Scientist: The target is DNA-entry nuclease from Listeria, possibly a single domain of it: MTTPSEKELQKAAAEKQARIDAENAEKERIAKEEQASKEKEAAEQKANEEKEREQQEAQDSAPAQEQGQIKGSYSGIYHVPGSTYYDRTTNVKEWFNTVAEAEAAGYRAPKR

The starting design is a 63-residue minibinder: SESGEPTREDFQRMIAEAEREPTPESFLAVFDKIENAAERSGNKELAQKAMNQLEALLDELGL

Backbone model:
């Protein structure tokens, strides 16, 4: 057979088409992997931004909005800025940044 | 009148004033009286003890 028959040409075309399909599938796989990598990076950025926002909310939502200004008295009572007796509390034993720190040190809120 | 330094008895009288009318307003007024007397006194330790005593009483009464 010195020249291709129609059957041989159809087989060669089918093999060429299979190679093209395999190349397209490989390109699609690479593109999908690249898209997944971008989504992971974006999710990490969003998670970092949410973490920073949560840290800021924790500092703002506590009664101690002004760091280092909570008064811990010698009576074991803490007073936050703006509370009834804060300005008149001069018997300060310790200063705290947050209510959580004052409570961890054994101070408690006024009974009210 | 108190022409000299405030005494321990003077601070105890101020605290007793708050005890007679146990309100936040009375306690705030007595805090001011103790602080004013402390400014005239060279005895910071006595004034601090009076402040501690007033605060403890305030807390005990739930004010």
């Amino acid at each position: 057979m010195t020249t291709p028959s129609e059957k041989e040409l159809q087989k060669a075309a089918a093999e060429k088409q299979a190679r093209i399909d395999a190349e397209n599938a490989e390109k699609e796989r690479i593109a999908k992997e690249e898209q997944a990598s971008k989504e992971k990076e974006a999710a990490e950025q969003k998670a970092n931004e949410e973490k920073e926002r949560e840290q800021q909310e924790a500092q703002d939502s506590a009664p101690a909005q002004e760091q280092g200004q909570i008064k811990g008295s010698y009576s074991g009572i803490y007073h936050v800025p703006g509370s009834t007796y804060y300005d008149r509390t001069t018997n300060v034993k310790e200063w705290f940044n947050t209510v959580a720190e004052a409570e961890a040190a054994g101070y408690r809120a006024p009974k009210r | 009148s108190e022409s000299g330094e405030p005494t321990r008895e003077d601070f105890q009288r101020m605290i007793a004033e708050a005890e007679r009318e146990p309100t936040p307003e009375s306690f705030l007024a007595v805090f001011d009286k103790i602080e004013n007397a402390a400014e005239r006194s060279g005895n910071k330790e006595l004034a601090q003890k009076a402040m501690n005593q007033l605060e403890a009483l305030l807390d005990e009464l739930g004010l």

How does it sit?

Colleague: On the binder's second helix, Leu28 and Phe31 rest against target Tyr85 and Arg88, and Asp32 forms a salt bridge with that arginine. On its third helix, Glu55 hydrogen-bonds to target Ser73, Ser75, His79 and Asn91, while Asp59 pairs with target Arg108. All structures and outcomes here come from computed predictions and their scoring, with nothing measured in a lab. Each round is compared with the template, the best design so far.

Scientist: What comes of changing binder leucine 58 to tyrosine and glycine 62 to valine?

Colleague: The pair ranks far lower. Leu58, in the third helix, lies against target Tyr85, and Gly62, in the tail, grazes target Lys111 and Arg112. The variant cannot be placed reliably. Crowding is plausible, but either swap could be responsible.

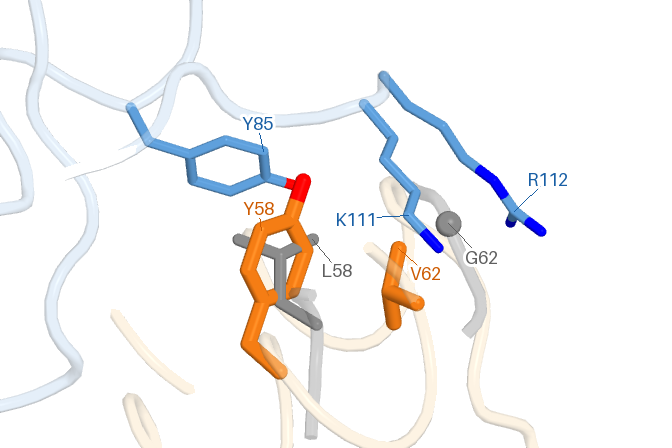
Leucine 58 to tyrosine and glycine 62 to valine, with old side chains gray, new ones orange, and target Tyr85, Lys111 and Arg112 blue. Dashes in these pictures mark polar contacts in a single prediction; the discussion ignores those that don't recur across predictions.

Scientist: And leucine 63 to proline, at the binder's tip?

Colleague: It is inferior by the score. Leucine only brushes target Tyr85 and Arg112, yet proline leaves the binding arrangement uncertain, perhaps because it restricts the backbone and lacks an amide hydrogen.

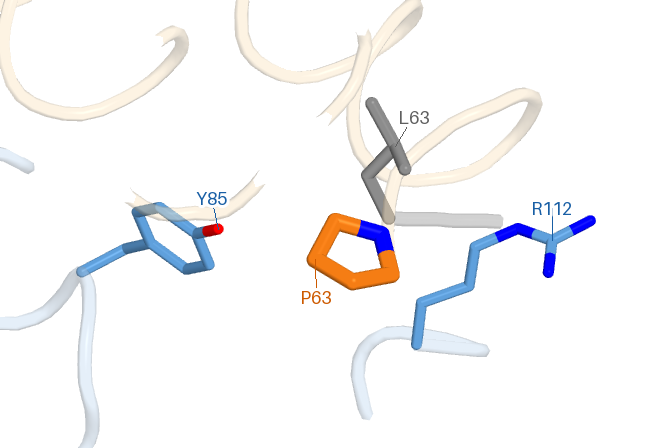
Leucine 63 to proline, near target Tyr85 and Arg112.

Scientist: What about glutamine 48 to asparagine, in the third helix?

Colleague: The modelled interaction gets stronger, and this becomes the template. Both amides lie against target Asn91, so the shorter one may simply fit there more neatly.

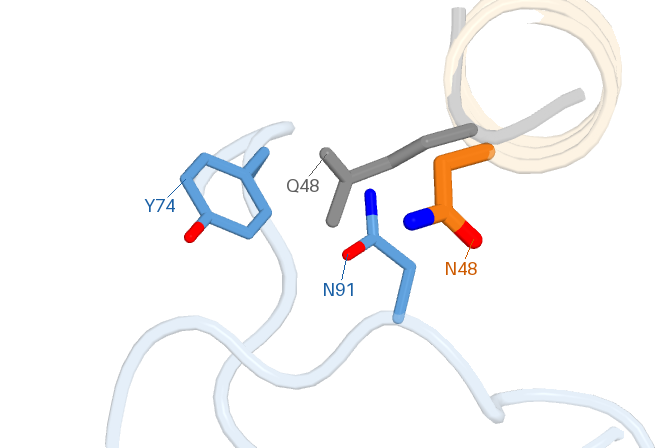
Glutamine 48 to asparagine, near target Tyr74 and Asn91.

Scientist: Then asparagine 48 to leucine, with leucine 58 to methionine?

Colleague: That ranks lower. The positions still meet target Asn91 and Tyr85 respectively, but binder Leu63 loses a backbone hydrogen bond to Tyr85. Leucine may suit the polar Asn91 poorly, though this round cannot separate the swaps.

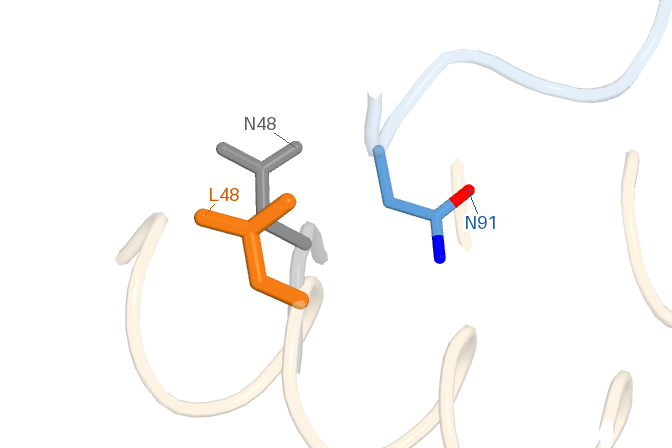
Asparagine 48 to leucine, beside target Asn91.

Scientist: How do phenylalanine 31 to tyrosine and methionine 51 to leucine fare?

Colleague: Together they are superior by the score, and both are kept. The ring at 31 stays against target Tyr85 and Arg88. Position 51, in the third helix, still skims target Thr90 but no longer Arg88. Binder Glu35 gains packing and a hydrogen bond with Thr90, so the benefit may be indirect.

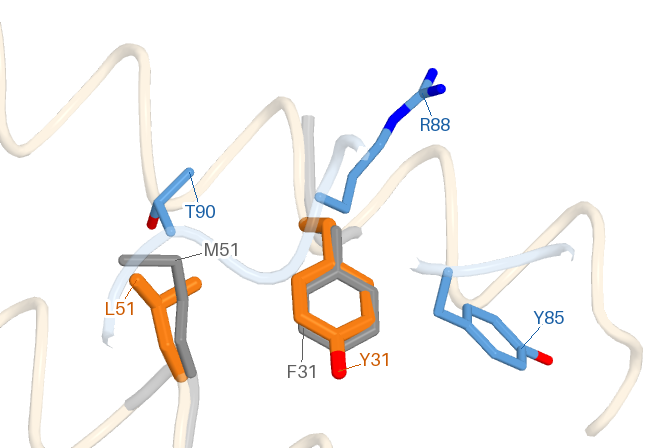
Phenylalanine 31 to tyrosine and methionine 51 to leucine, with target Tyr85, Arg88 and Thr90.

Scientist: What does alanine 56 to leucine do in the third helix?

Colleague: The ranking is about level, so the template stays. Leucine turns a glancing touch on target Ser75 into packing, but binder Asn48 loses its contact with target Asn91. The two effects may cancel.

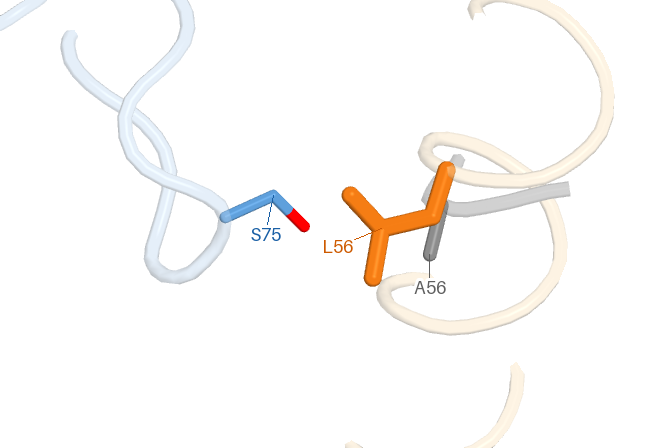
Alanine 56 to leucine, beside target Ser75.

Scientist: And glutamate 60 to alanine, further along that helix?

Colleague: The modelled interaction gets much weaker. Glutamate hardly reaches target Lys111, yet without it no dependable complex emerges. Longer-range charge attraction could matter, since the direct contact explains little.

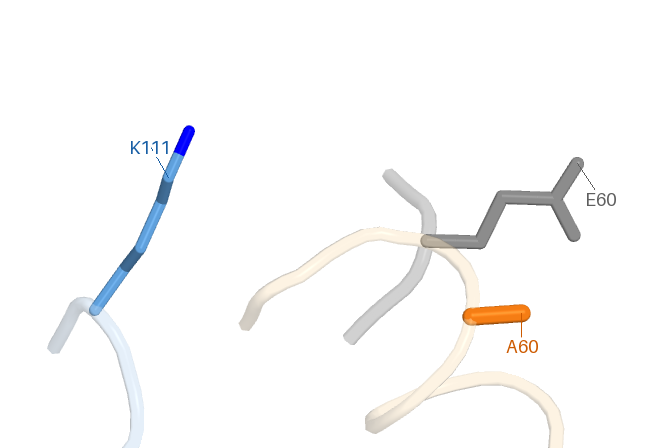
Glutamate 60 to alanine, near target Lys111.

Scientist: What about glycine 62 to glutamate?

Colleague: It ranks higher and joins the template. Where glycine only grazes target Lys111 and Arg112, glutamate settles against the lysine. A negative side chain probably suits this positive patch.

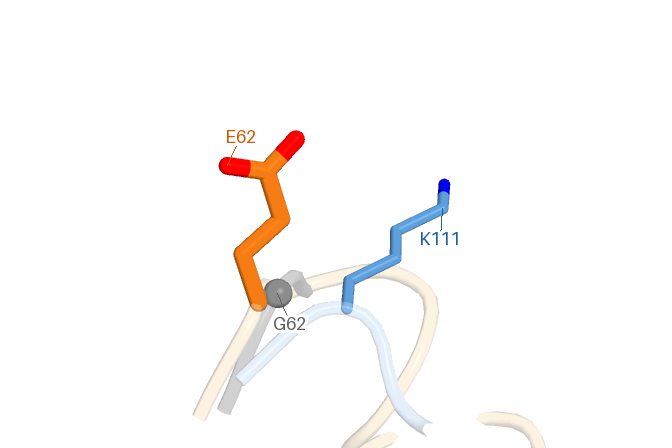
Glycine 62 to glutamate, beside target Lys111.

Scientist: Suppose a round changes glutamate 35 to asparagine and glutamate 55 to isoleucine?

Colleague: The result is far inferior by the score. In the template, Glu35 on the second helix hydrogen-bonds to target Thr90, and Glu55 to target Ser73, Ser75 and His79. The variant has no trustworthy placement. Isoleucine's side chain cannot make those bonds, although the swap at 35 may also hurt.

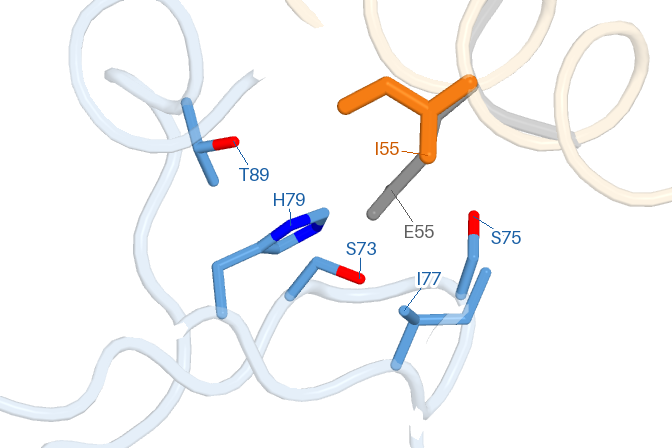
Glutamate 55 to isoleucine, overlaid on the earlier design's pose, with target Ser73, Ser75, Ile77 and His79.

Scientist: How about asparagine 52 to threonine with alanine 56 to leucine?

Colleague: The modelled interaction strengthens, and both carry forward. Thr52, in the third helix, keeps a hydrogen bond to target Asn91, adds a backbone hydrogen bond to target Ser75, and nestles against Ser75 and neighbouring Tyr74. Leu56 also meets Ser75, while binder Leu51 and Glu55 gain contacts with Asn91. Leu56 alone makes little difference on an earlier template, which suggests threonine or the combination is responsible.

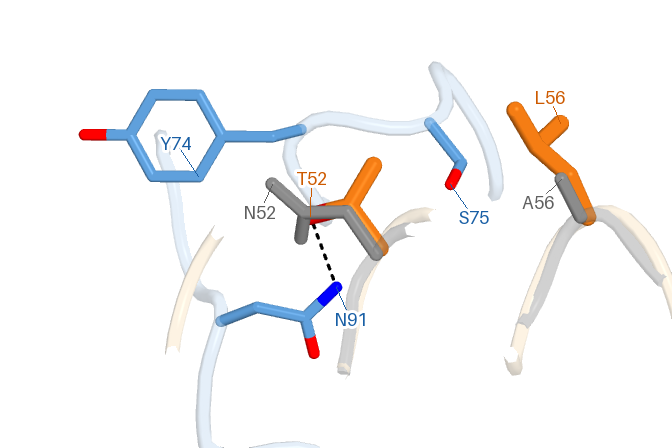
Asparagine 52 to threonine and alanine 56 to leucine, with target Tyr74, Ser75 and Asn91.

Scientist: And asparagine 48 to histidine, with leucine 58 to methionine?

Colleague: That design ranks much lower. His48 stays against target Tyr74 and gains hydrogen bonds to target Asn91, and Met58 still meets target Tyr85. However, binder Tyr31 loses its packing against target Tyr85 and Arg88, which may outweigh the new bonds. Neither swap can be blamed alone.

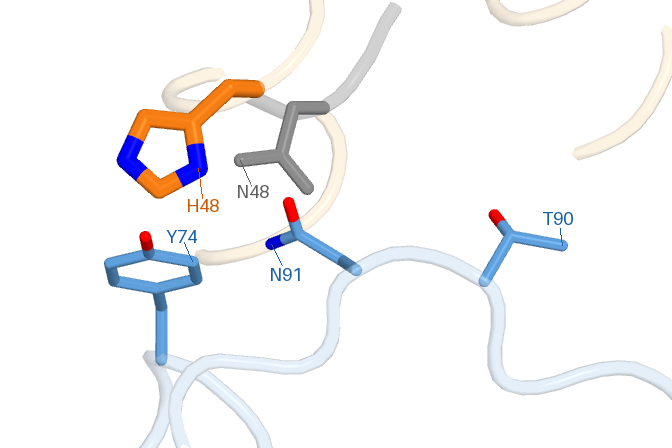
Asparagine 48 to histidine, with target Tyr74, Thr90 and Asn91.

Scientist: What happens with proline 24 to glutamine, in the second helix?

Colleague: By the score, it is inferior. Proline scarcely touches target Tyr85, whereas glutamine lies against it and forms a hydrogen bond. Those contacts don't explain the loss; proline may help define the start of the helix.

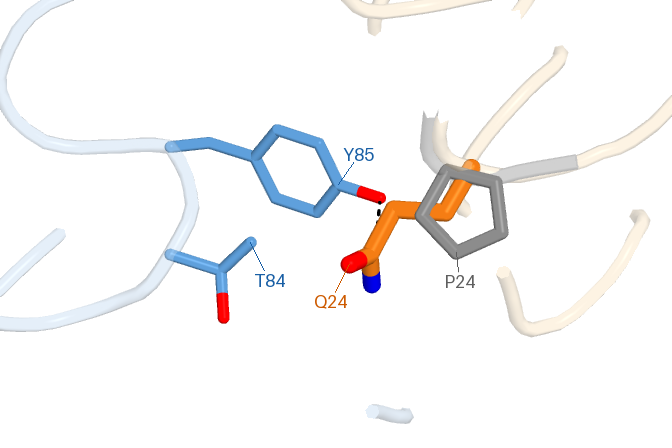
Proline 24 to glutamine, near target Thr84 and Tyr85.

Scientist: What of glutamate 35 to isoleucine plus lysine 44 to arginine?

Colleague: The modelled interaction becomes far weaker. The carboxylate that bonds to target Thr90 is gone, and the complex is no longer predicted with confidence. Lys44, in the third helix, has no consistent target contact, making position 35 the likelier cause.

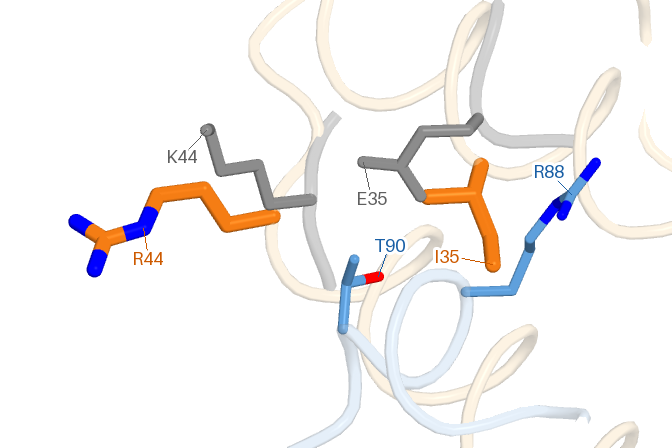
Glutamate 35 to isoleucine and lysine 44 to arginine, overlaid on the earlier design's pose, with target Arg88 and Thr90.

Scientist: And phenylalanine 27 to valine, in the second helix?

Colleague: It ranks lower. Valine gains contact with target Tyr85, while phenylalanine has no lasting contact with the target. The large ring might instead support the binder's own core.

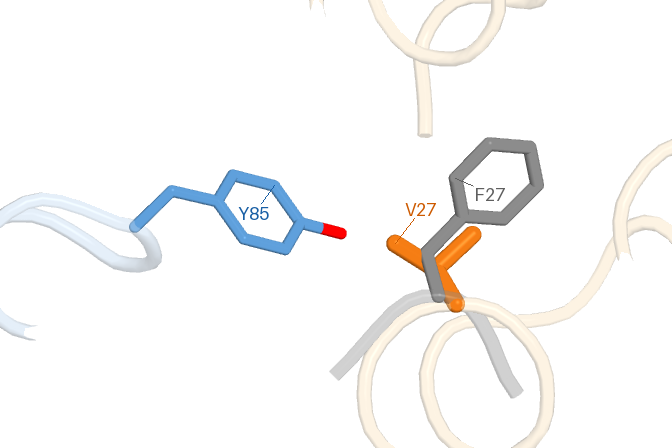
Phenylalanine 27 to valine, beside target Tyr85.

Scientist: How does proline 24 to glutamine do alongside asparagine 36 to aspartate?

Colleague: This pair is greatly inferior by the score. Gln24 again bonds to target Tyr85, and neither residue at 36, in the second helix, steadily touches the target. The drop exceeds that for Gln24 alone, so aspartate appears to add a cost that the contacts don't explain.

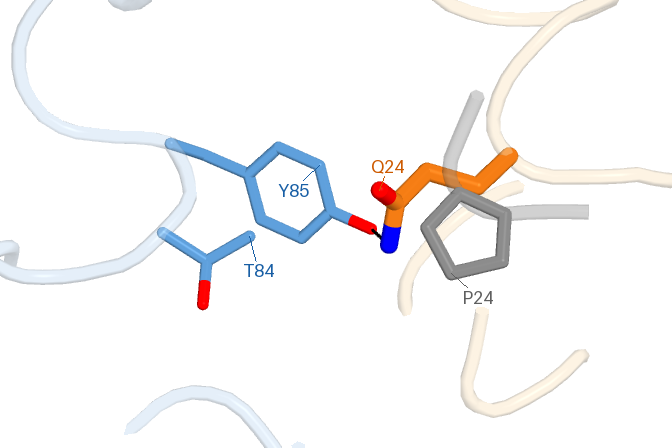
Proline 24 to glutamine, with target Thr84 and Tyr85.

Scientist: What about glutamate 35 to isoleucine by itself?

Colleague: It ranks far lower. Isoleucine cannot replace the hydrogen bond to target Thr90, and the binder's placement is again uncertain. This swap is therefore enough for a large loss without Arg44.

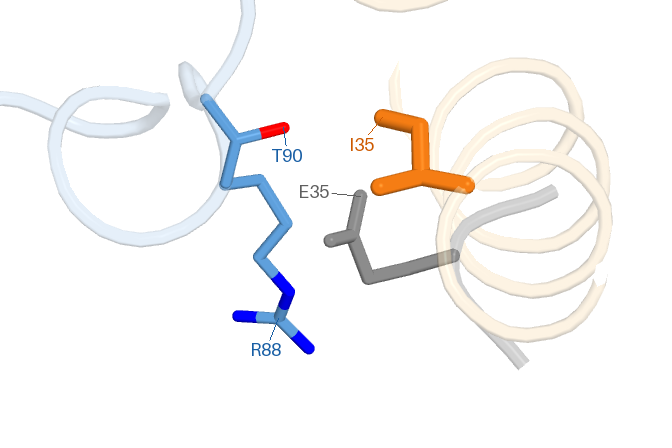
Glutamate 35 to isoleucine, overlaid on the earlier design's pose, near target Arg88 and Thr90.

Scientist: And leucine 58 to alanine?

Colleague: The score is essentially unchanged, and the template keeps leucine. Alanine still reaches target Tyr85. Binder Phe27 and Asp59 gain packing with target Tyr85 and Pro110 respectively, while binder Leu51 and Glu55 lose it with target Asn91 and Ser75. The interface seems to adjust around the smaller residue.

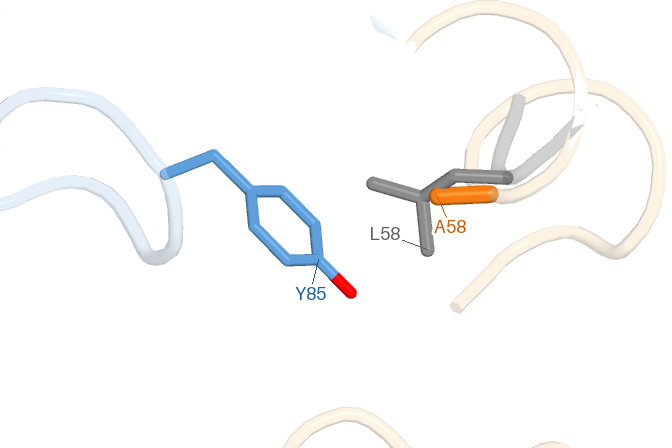
Leucine 58 to alanine, beside target Tyr85.

Scientist: What does leucine 63 to isoleucine do?

Colleague: The modelled interaction weakens sharply. The backbone hydrogen bond to target Tyr85 survives, but binder Tyr31 loses contact with that residue. Branching next to the backbone may shift how the tail and helix meet it.

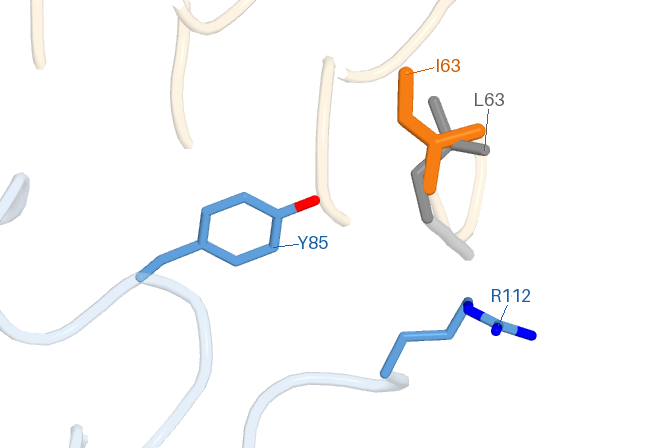
Leucine 63 to isoleucine, near target Tyr85 and Arg112.

Scientist: Which design is best overall?

Colleague: The template carrying Tyr31, Asn48, Leu51, Thr52, Leu56 and Glu62 ranks far higher than the start, with a confidently predicted interface: SESGEPTREDFQRMIAEAEREPTPESFLAVYDKIENAAERSGNKELANKALTQLELLLDELEL

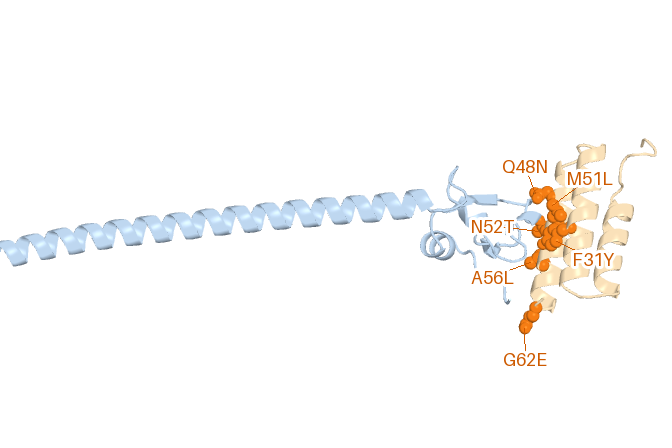
The whole final complex, with the target pale blue, the binder pale orange, and side chains that differ from the start as orange spheres.

Scientist: So what does this target want from a binder?

Colleague: The predictions favor covering three patches. At target Tyr85 and Arg88, they favor binder Leu28, an aromatic ring at 31 and acidic Asp32, with Leu63 offering its backbone and either leucine or alanine at 58.

At the target's polar patch, they favor binder Glu55 bonding to Ser73, Ser75, His79 and Asn91, and binder Glu35 bonding to Thr90. The binder's compact polar Asn48 and Thr52 fit alongside, flanked by leucines at 51 and 56. Near the target's positive Arg108, Lys111 and Arg112, they favor acids at binder positions 59, 60 and 62.

They disfavor replacing the binder's Glu35 or Glu60 with nonpolar residues, putting proline or isoleucine at 63, and giving up Pro24 or Phe27 for an extra contact. Larger residues at 48 and 58 are suspect too, though that evidence comes mostly from paired swaps. A new hydrogen bond seems worth little if the packing around target Tyr85 is lost.